The binder covers a largely helical surface of bacterial thymidylate kinase, where nonpolar side chains and glycines lie beside arginine-bearing loops and the C-terminal tail.

Target sequence: MRGEGPARGLFVSLEGVEGAGKTTQARMLVDHLERVGIRSVLLREPGGTPMAEAVRAVLLDSRFSICPEAETLLFLAARAQNTAERIRPALESGITVVCDRYSDSTVAYQGYGRGADVEIIRGLLCYATGGLWPDVTILLDLDPSQGLARQTVRNRMEDEPLQFHRRVREGYLAEAEAAPERMRVLDAAASPEILHGTIVGIVMGELARSGQGRRAAGAGGP

The binder is a 63-residue minibinder that meets this surface mainly through its strands.

Starting sequence: MVKKDGYTISFISEKLPAEDKNGEPREIEFYYILIQDEDGRLVQAMFFDNEKDFLEELKEVLK

Structure prediction before any mutation:
């Protein structure tokens, strides 16, 4: 009990525009981790708890017209609940969390896509999550026209014009450039198998690095 | 997989698909040593891209 308080699981997120393959890759990663004996859980956002799933249903419903501020606050409400109820407890139990979207999505979509003030968004994210960020974020970079072409039914966010999705992609790339040690950019046009192999290499490397430093309080931190 | 001194030591090699610079399929080999405590918590993970370094470290871990 006492000596295990600082040790925690790895927090991995997958990010990208619609149709970039996040869900497929997140599932393949979790399946691989479990096969090699590493405890892990797959979570999605918005969603992951009963309350957050109800919020997801509102956010994605094309019948609603939602102003940008309400949209942001709804995403953050879902994230706050998921963070408190699912993500932090899993990490504290030594379970690796693989999350299909997290806070980088809000910066990309609500900041760059909708034009909200990114610094205000960062402050709101800090409040909603208590400052939790993924240890590593895999950005599956894809031309939005290719990603949208993969969809047969579109939700409210996917119905946005192509120009919106291009701003989102450029926002992701800008965030990755600003945080290259945390955010790893992959070409999502590659085959699912090649993407998976690359992601496994990145995640296993992060597990090796964080495992070596996690028990020595703060040693080697990023 | 070996149990030692209350730990579980796993040593795994994986062949993962990739592409060379010409876009042709190829495989990359990775090697892992995973050390878990009695509760299944991962206490150490070691990653290698070549068999020689992997085997040298595995010998030390099993010593």
């Amino acid at each position: 009990m006492r000596g295990e308080g600082p040790a925690r699981g790895l927090f991995v997120s997958l990010e990208g525009v619609e149709g970039a393959g996040k869900t497929t890759q997140a599932r393949m990663l979790v399946d691989h981790l479990e096969r090699v004996g590493i405890r892990s859980v797959l979570l999605r956002e918005p969603g992951g708890t009963p309350m957050a799933e109800a919020v997801r249903a509102v956010l994605l419903d094309s019948r609603f017209s939602i102003c940008p501020e309400a949209e942001t606050l709804l995403f953050l409400a879902a994230r706050a609940q998921n963070t408190a109820e699912r993500i932090r407890p899993a990490l504290e139990s030594g379970i690796t969390v693989v999350c299909d979207r997290y806070s980088d999505s809000t910066v990309a979509y609500q900041g760059y896509g909708r034009g909200a003030d990114v610094e205000i968004i960062r402050g709101l994210l800090c409040y909603a999550t208590g400052g939790l960020w993924p240890d590593v974020t895999i950005l599956l970079d894809l031309d939005p026209s290719q990603g949208l072409a993969r969809q047969t039914v579109r939700n409210r966010m996917e119905d946005e014009p192509l120009q919106f999705h291009r701003r989102v992609r450029e926002g992701y790339l800008a965030e990755a450039e600003a945080a290259p040690e945390r955010m790893r950019v992959l070409d999502a046009a590659a085959s699912p198998e090649i993407l998976h192999g690359t992601i496994v290499g990145i995640v296993m490397g992060e597990l090796a690095r964080s495992g070596q430093g996690r028990r020595a309080a703060g040693a080697g931190g990023p | 997989m070996v149990k030692k001194d209350g730990y579980t030591i796993s040593f795994i090699s994986e062949k993962l698909p990739a592409e060379d610079k010409n876009g042709e399929p190829r495989e990359i080999e990775f090697y892992y040593i995973l050390i878990q405590d009695e509760d299944g918590r991962l206490v150490q993970a070691m990653f290698f891209d070549n068999e020689k370094d992997f085997l040298e470290e595995l010998k030390e871990v099993l010593k």

All structures and binding effects described here are computed, and none is measured. Each mutant is built on the running best and compared with it. Replacements are always in the binder, and the kinase's residues are marked as the target's.

Predicted affinity after V to I at position 43 is about unchanged. On strand 4, valine only grazes target G211, and isoleucine only grazes target P6, so the extra carbon seems to find little to do. The start remains the running best.

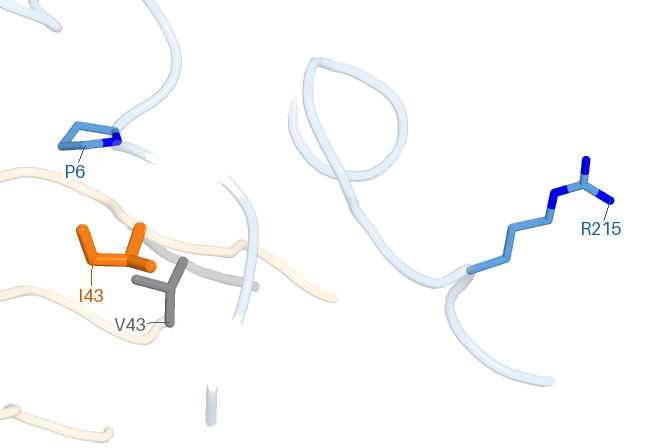
V to I at position 43 near target P6 and R215, with the old side chain gray, the new one orange and target residues blue. Dashes in these pictures mark polar contacts in a single prediction; some don't hold up in repeat predictions, and the text doesn't count them.

The modeled complex suggests that M to Y at position 46 greatly tightens binding. Both side chains merely brush target A208 from strand 4, with tyrosine also brushing target R215. The gain may be indirect: binder Y32 now meets target H32, and binder F47 meets target G201 and G205, although binder R41 loses its hydrogen bond to the backbone of target S93. This mutant becomes the running best.

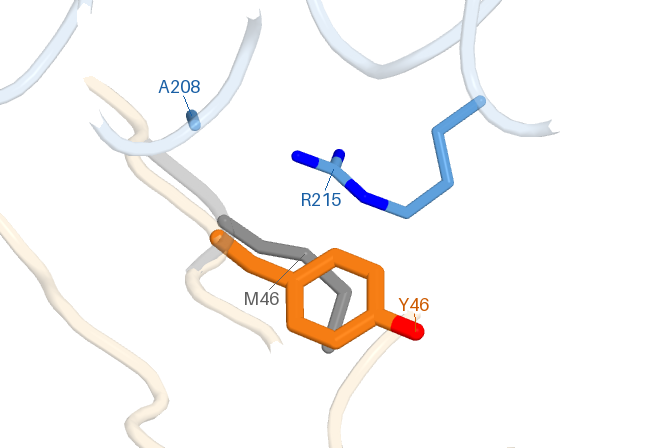
M to Y at position 46, with target A208 and R215.

Together, Q to F at position 36 and Q to D at position 44 are expected to improve binding. On strand 3, phenylalanine rests against target G37, whose backbone glutamine had hydrogen-bonded. On strand 4, aspartate turns a hydrogen bond with target R215 into a salt bridge. Binder A18 also settles against target G197 and T198, and binder E19 gains a backbone hydrogen bond to the latter. The credit cannot be divided, and both replacements carry forward.

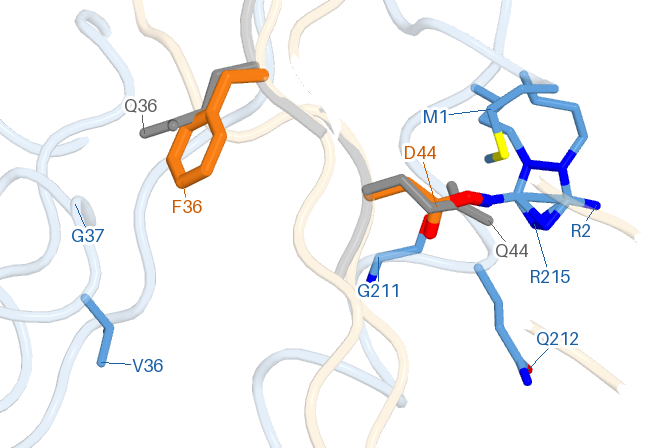
Q to F at position 36 and Q to D at position 44, with target G37 and R215.

R to E at position 41 is predicted to reduce affinity sharply. This loop arginine lies against target S93, near the like charge of target R39. Glutamate forms a salt bridge with that R39 and touches target P6, but leaves S93. The lost contact may matter more than the appealing charge pair, and arginine stays.

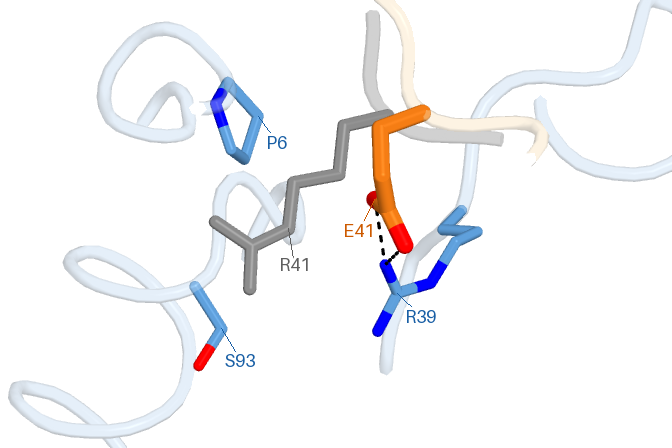
R to E at position 41, with target P6, R39 and S93.

The mutant with P to W at position 25 and A to L at position 45 has similar computed affinity to the running best. Tryptophan keeps proline's contact with target I194 and adds target A190, while position 45 trades target L207 for A208. Binder E19 and L34 lose some packing, perhaps offsetting any gain. Neither replacement is kept.

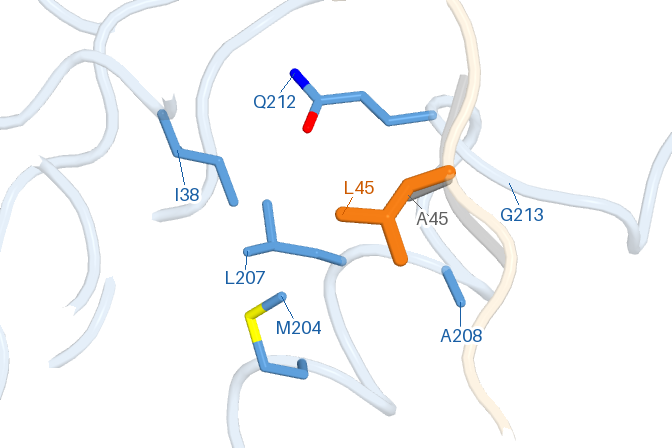
A to L at position 45, with target M204, L207 and A208.

Predicted affinity after Y to A at position 32 is greatly reduced. Tyrosine reaches from strand 3 to target H32 and M204, and with alanine the binder cannot be placed reliably. A methyl group probably cannot fill the ring's space, so tyrosine is retained.

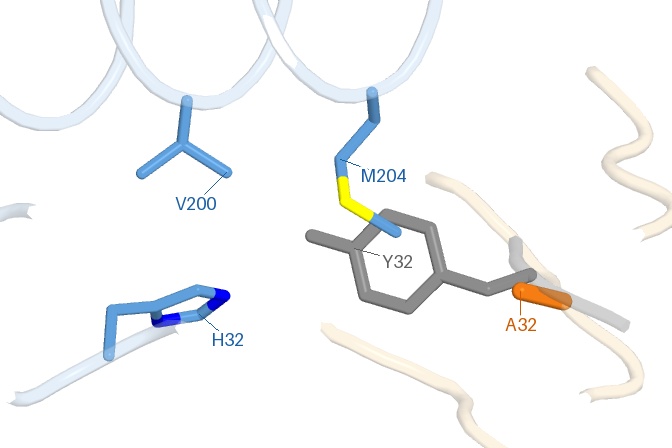
Y to A at position 32, with target H32, V200 and M204.

The modeled complex suggests that D to Y at position 44 loosens binding. The salt bridge to target R215 gives way to packing against target G221 and P222. The binder shifts, losing the recently gained contacts of its A18 and E19. Aspartate, which may help hold the binder in place, stays.

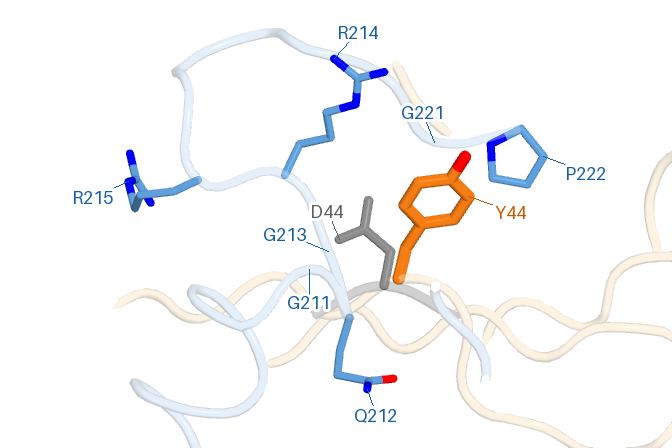
D to Y at position 44, with target R215, G221 and P222.

Y to H at position 7 with L to V at position 34 is expected to weaken binding severely, and no dependable bound arrangement emerges. Binder Y7 has no stable target contact, whereas L34, on strand 3, sits against target V36 and I38. That makes the shortened leucine the likelier cause, though unproven. Both replacements are dropped.

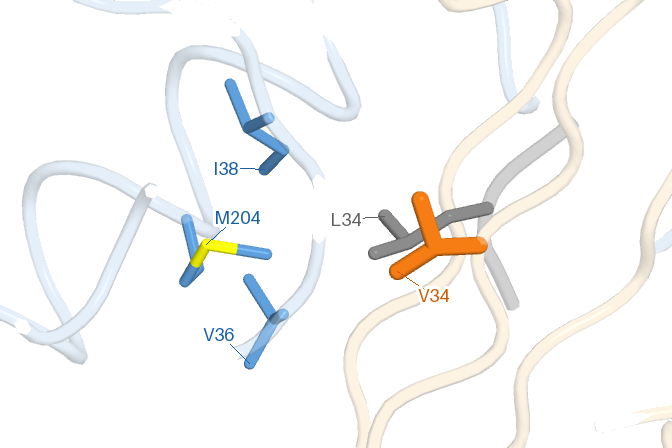
L to V at position 34, with target V36, I38 and M204.

L to V at position 16 with F to V at position 30 is predicted to reduce affinity greatly. In the running best, leucine covers target G197 and V200, and phenylalanine covers target V200 and G201. Glycines leave hollows on a helix that valines may be too short to reach, though the mutant's placement is too uncertain to check this. Neither carries forward.

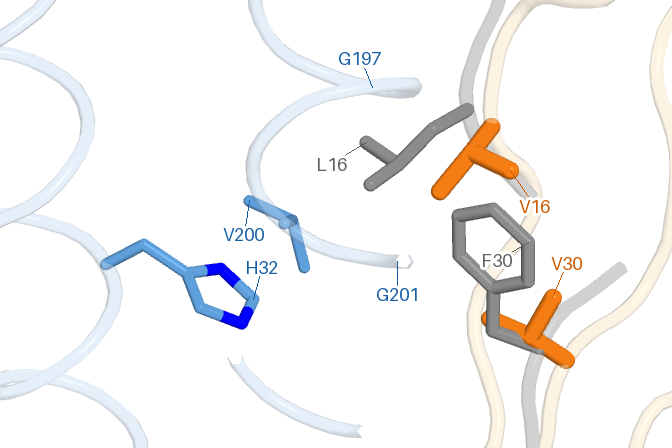
L to V at position 16 and F to V at position 30, with target G197, V200 and G201.

The mutant with P to L at position 17 and D to E at position 53 has higher computed affinity and becomes the running best. On strand 2, proline's contact with target E193 gives way to leucine against target I194, a good nonpolar match. Position 53, in the binder's helix, has no stable target contact either way, so leucine is the more plausible contributor, although it is not tested alone.

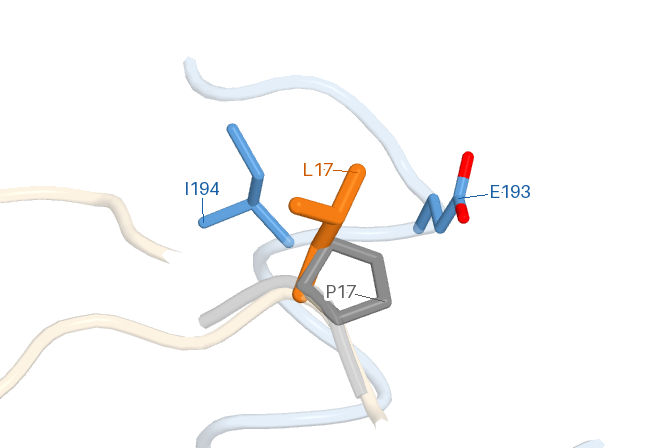
P to L at position 17, with target E193 and I194.

Predicted affinity after Y to F at position 32 and F to L at position 48 is reduced. Without its hydroxyl, the ring at 32 keeps target H32 and M204 but loses target V36. Position 48 loses a faint contact with target A217. Either loss could matter, and the running best stands.

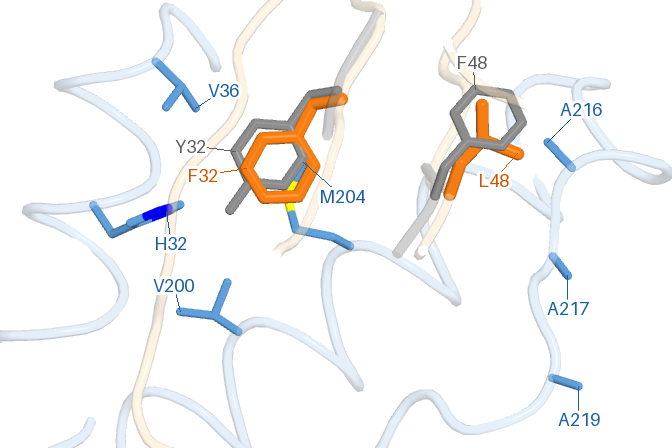
Y to F at position 32 and F to L at position 48, with target H32, V36, M204 and A217.

The modeled complex suggests that R to D at position 41 with Y to I at position 46 greatly loosens binding. Like glutamate, aspartate pairs with target R39 and leaves target S93. Tyrosine 46 by now lies against target R214 and hydrogen-bonds to it, whereas isoleucine only skims target A208. Binder F30, Y32 and F47 also lose contacts. Both replacements are suspect, and neither is kept.

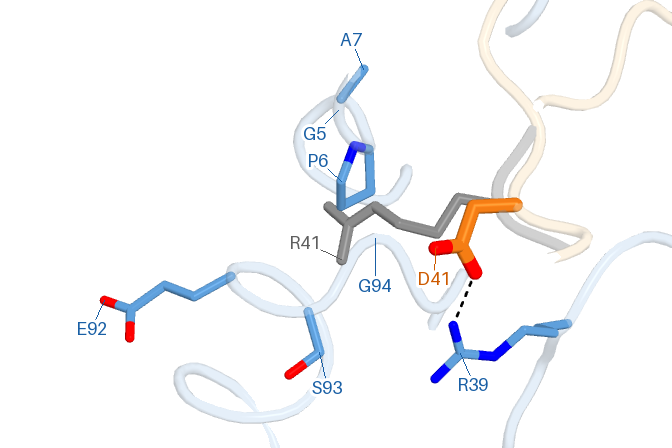
R to D at position 41, with target P6, R39 and S93.

A to L at position 18 with L to V at position 34 is expected to weaken binding severely. Position 18 keeps target G197 but loses target T198, and binder E19 loses its backbone hydrogen bond there. Valine still reaches target V36 and I38. Crowding at 18 is plausible, but so is a cost from valine, which also appears in an earlier poor mutant. The pair is set aside.

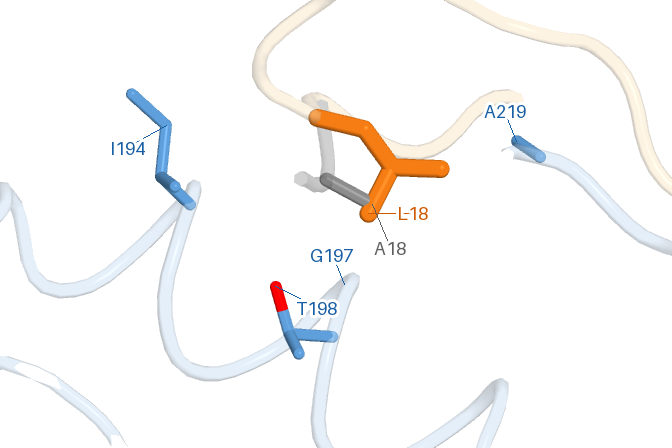
A to L at position 18, with target I194, G197 and T198.

The mutant with Y to E at position 46 has lower computed affinity. Glutamate forms a salt bridge with target R215 but gives up tyrosine's packing and hydrogen bond with target R214. A broad ring with a polar tip appears to suit this spot better than a charge does, and tyrosine stays.

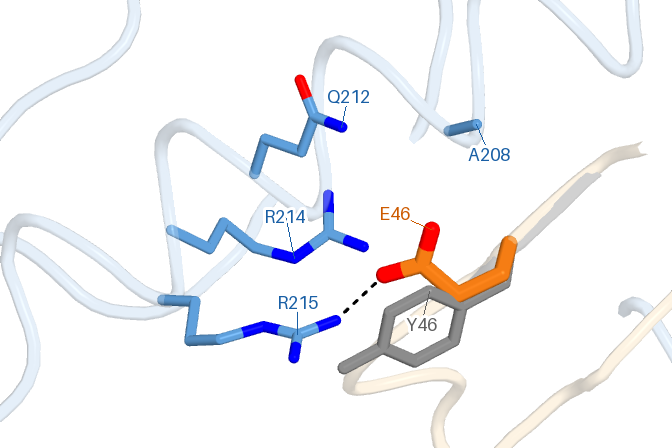
Y to E at position 46, with target R214 and R215.

Predicted affinity after R to Y at position 41 and F to V at position 47 is about unchanged. Tyrosine keeps target S93, adds target P6 and G94, and both touches and hydrogen-bonds to target R39. Valine keeps target M204 and gains A208 but uncovers target G201 and G205. A gain may be cancelling a loss, and neither replacement is adopted.

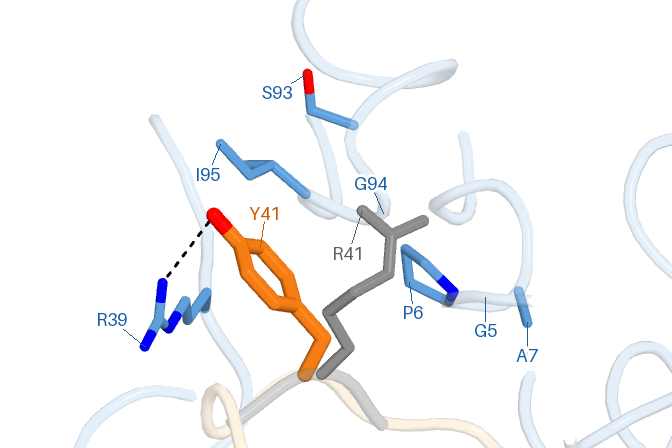
R to Y at position 41, with target P6, R39, S93 and G94.

The modeled complex suggests that E to D at position 14 with A to G at position 18 greatly loosens binding. The shorter acid trades packing and a hydrogen bond with target H32 for a salt bridge with target R35. Glycine makes only glancing contact with target I194 and T198, and binder E19 again loses its backbone hydrogen bond. Either replacement could unsettle strand 2, and both are dropped.

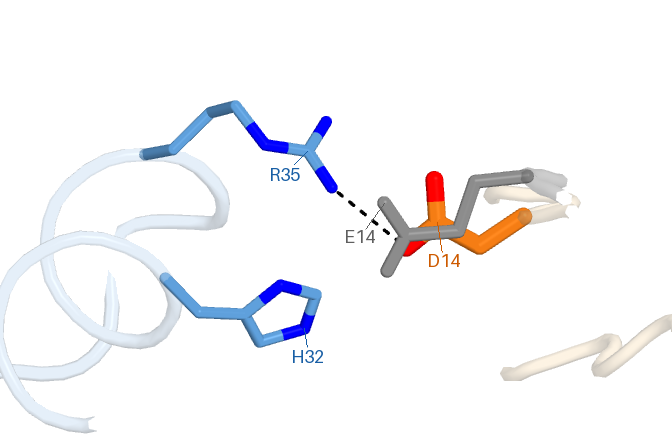
E to D at position 14, with target H32 and R35.

V to I at position 43, now on the updated running best, is expected to leave binding about as it is. Valine grazes target Q212, while isoleucine makes a backbone hydrogen bond to target R214, and binder D44 and Y46 gain polar contacts with target R215. The contacts do not explain the lack of benefit. Valine stays.

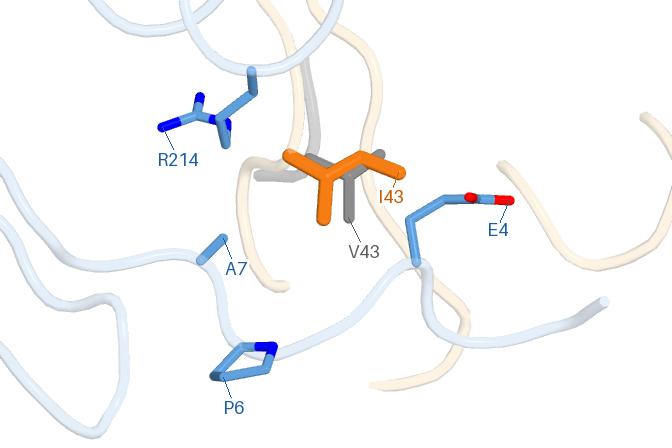
V to I at position 43, with target P6 and R214.

The overall best design is predicted to bind far better than the start. It carries P to L at position 17, Q to F at position 36, Q to D at position 44, M to Y at position 46 and D to E at position 53.

Final sequence: MVKKDGYTISFISEKLLAEDKNGEPREIEFYYILIFDEDGRLVDAYFFDNEKEFLEELKEVLK

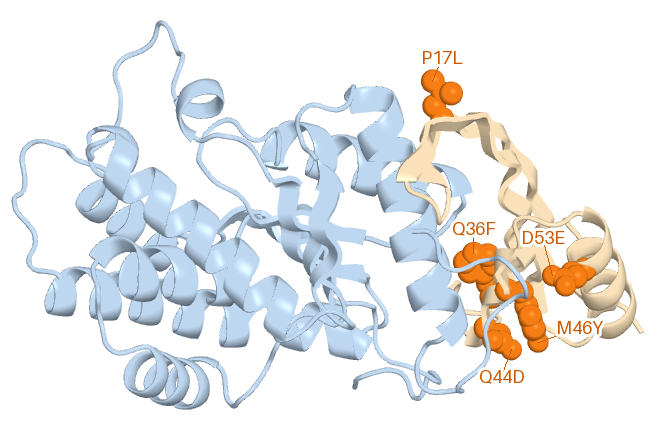
The final complex, with the target pale blue, the binder pale orange and side chains that differ from the start as orange spheres.

The predictions favor a binder whose strands lay large nonpolar or aromatic side chains on this target: L16, F30 and F47 over the target helix from G197 to G205, L17 on target I194, Y32 against target H32 and M204, and L34 and F36 along target V36 to I38. Toward the target's tail arginines, they favor tyrosine at 46 and aspartate at 44. Single replacements support the choices at 32, 41, 44 and 46, while the rest, including glutamate at 14 and a small alanine at 18, rely on paired ones.

The predictions disfavor trimming the large side chains at 16, 30, 32 and 34, resizing position 18, or placing an acid at 41, where staying against target S93 appears useful. A new salt bridge seems a poor trade when it costs existing packing.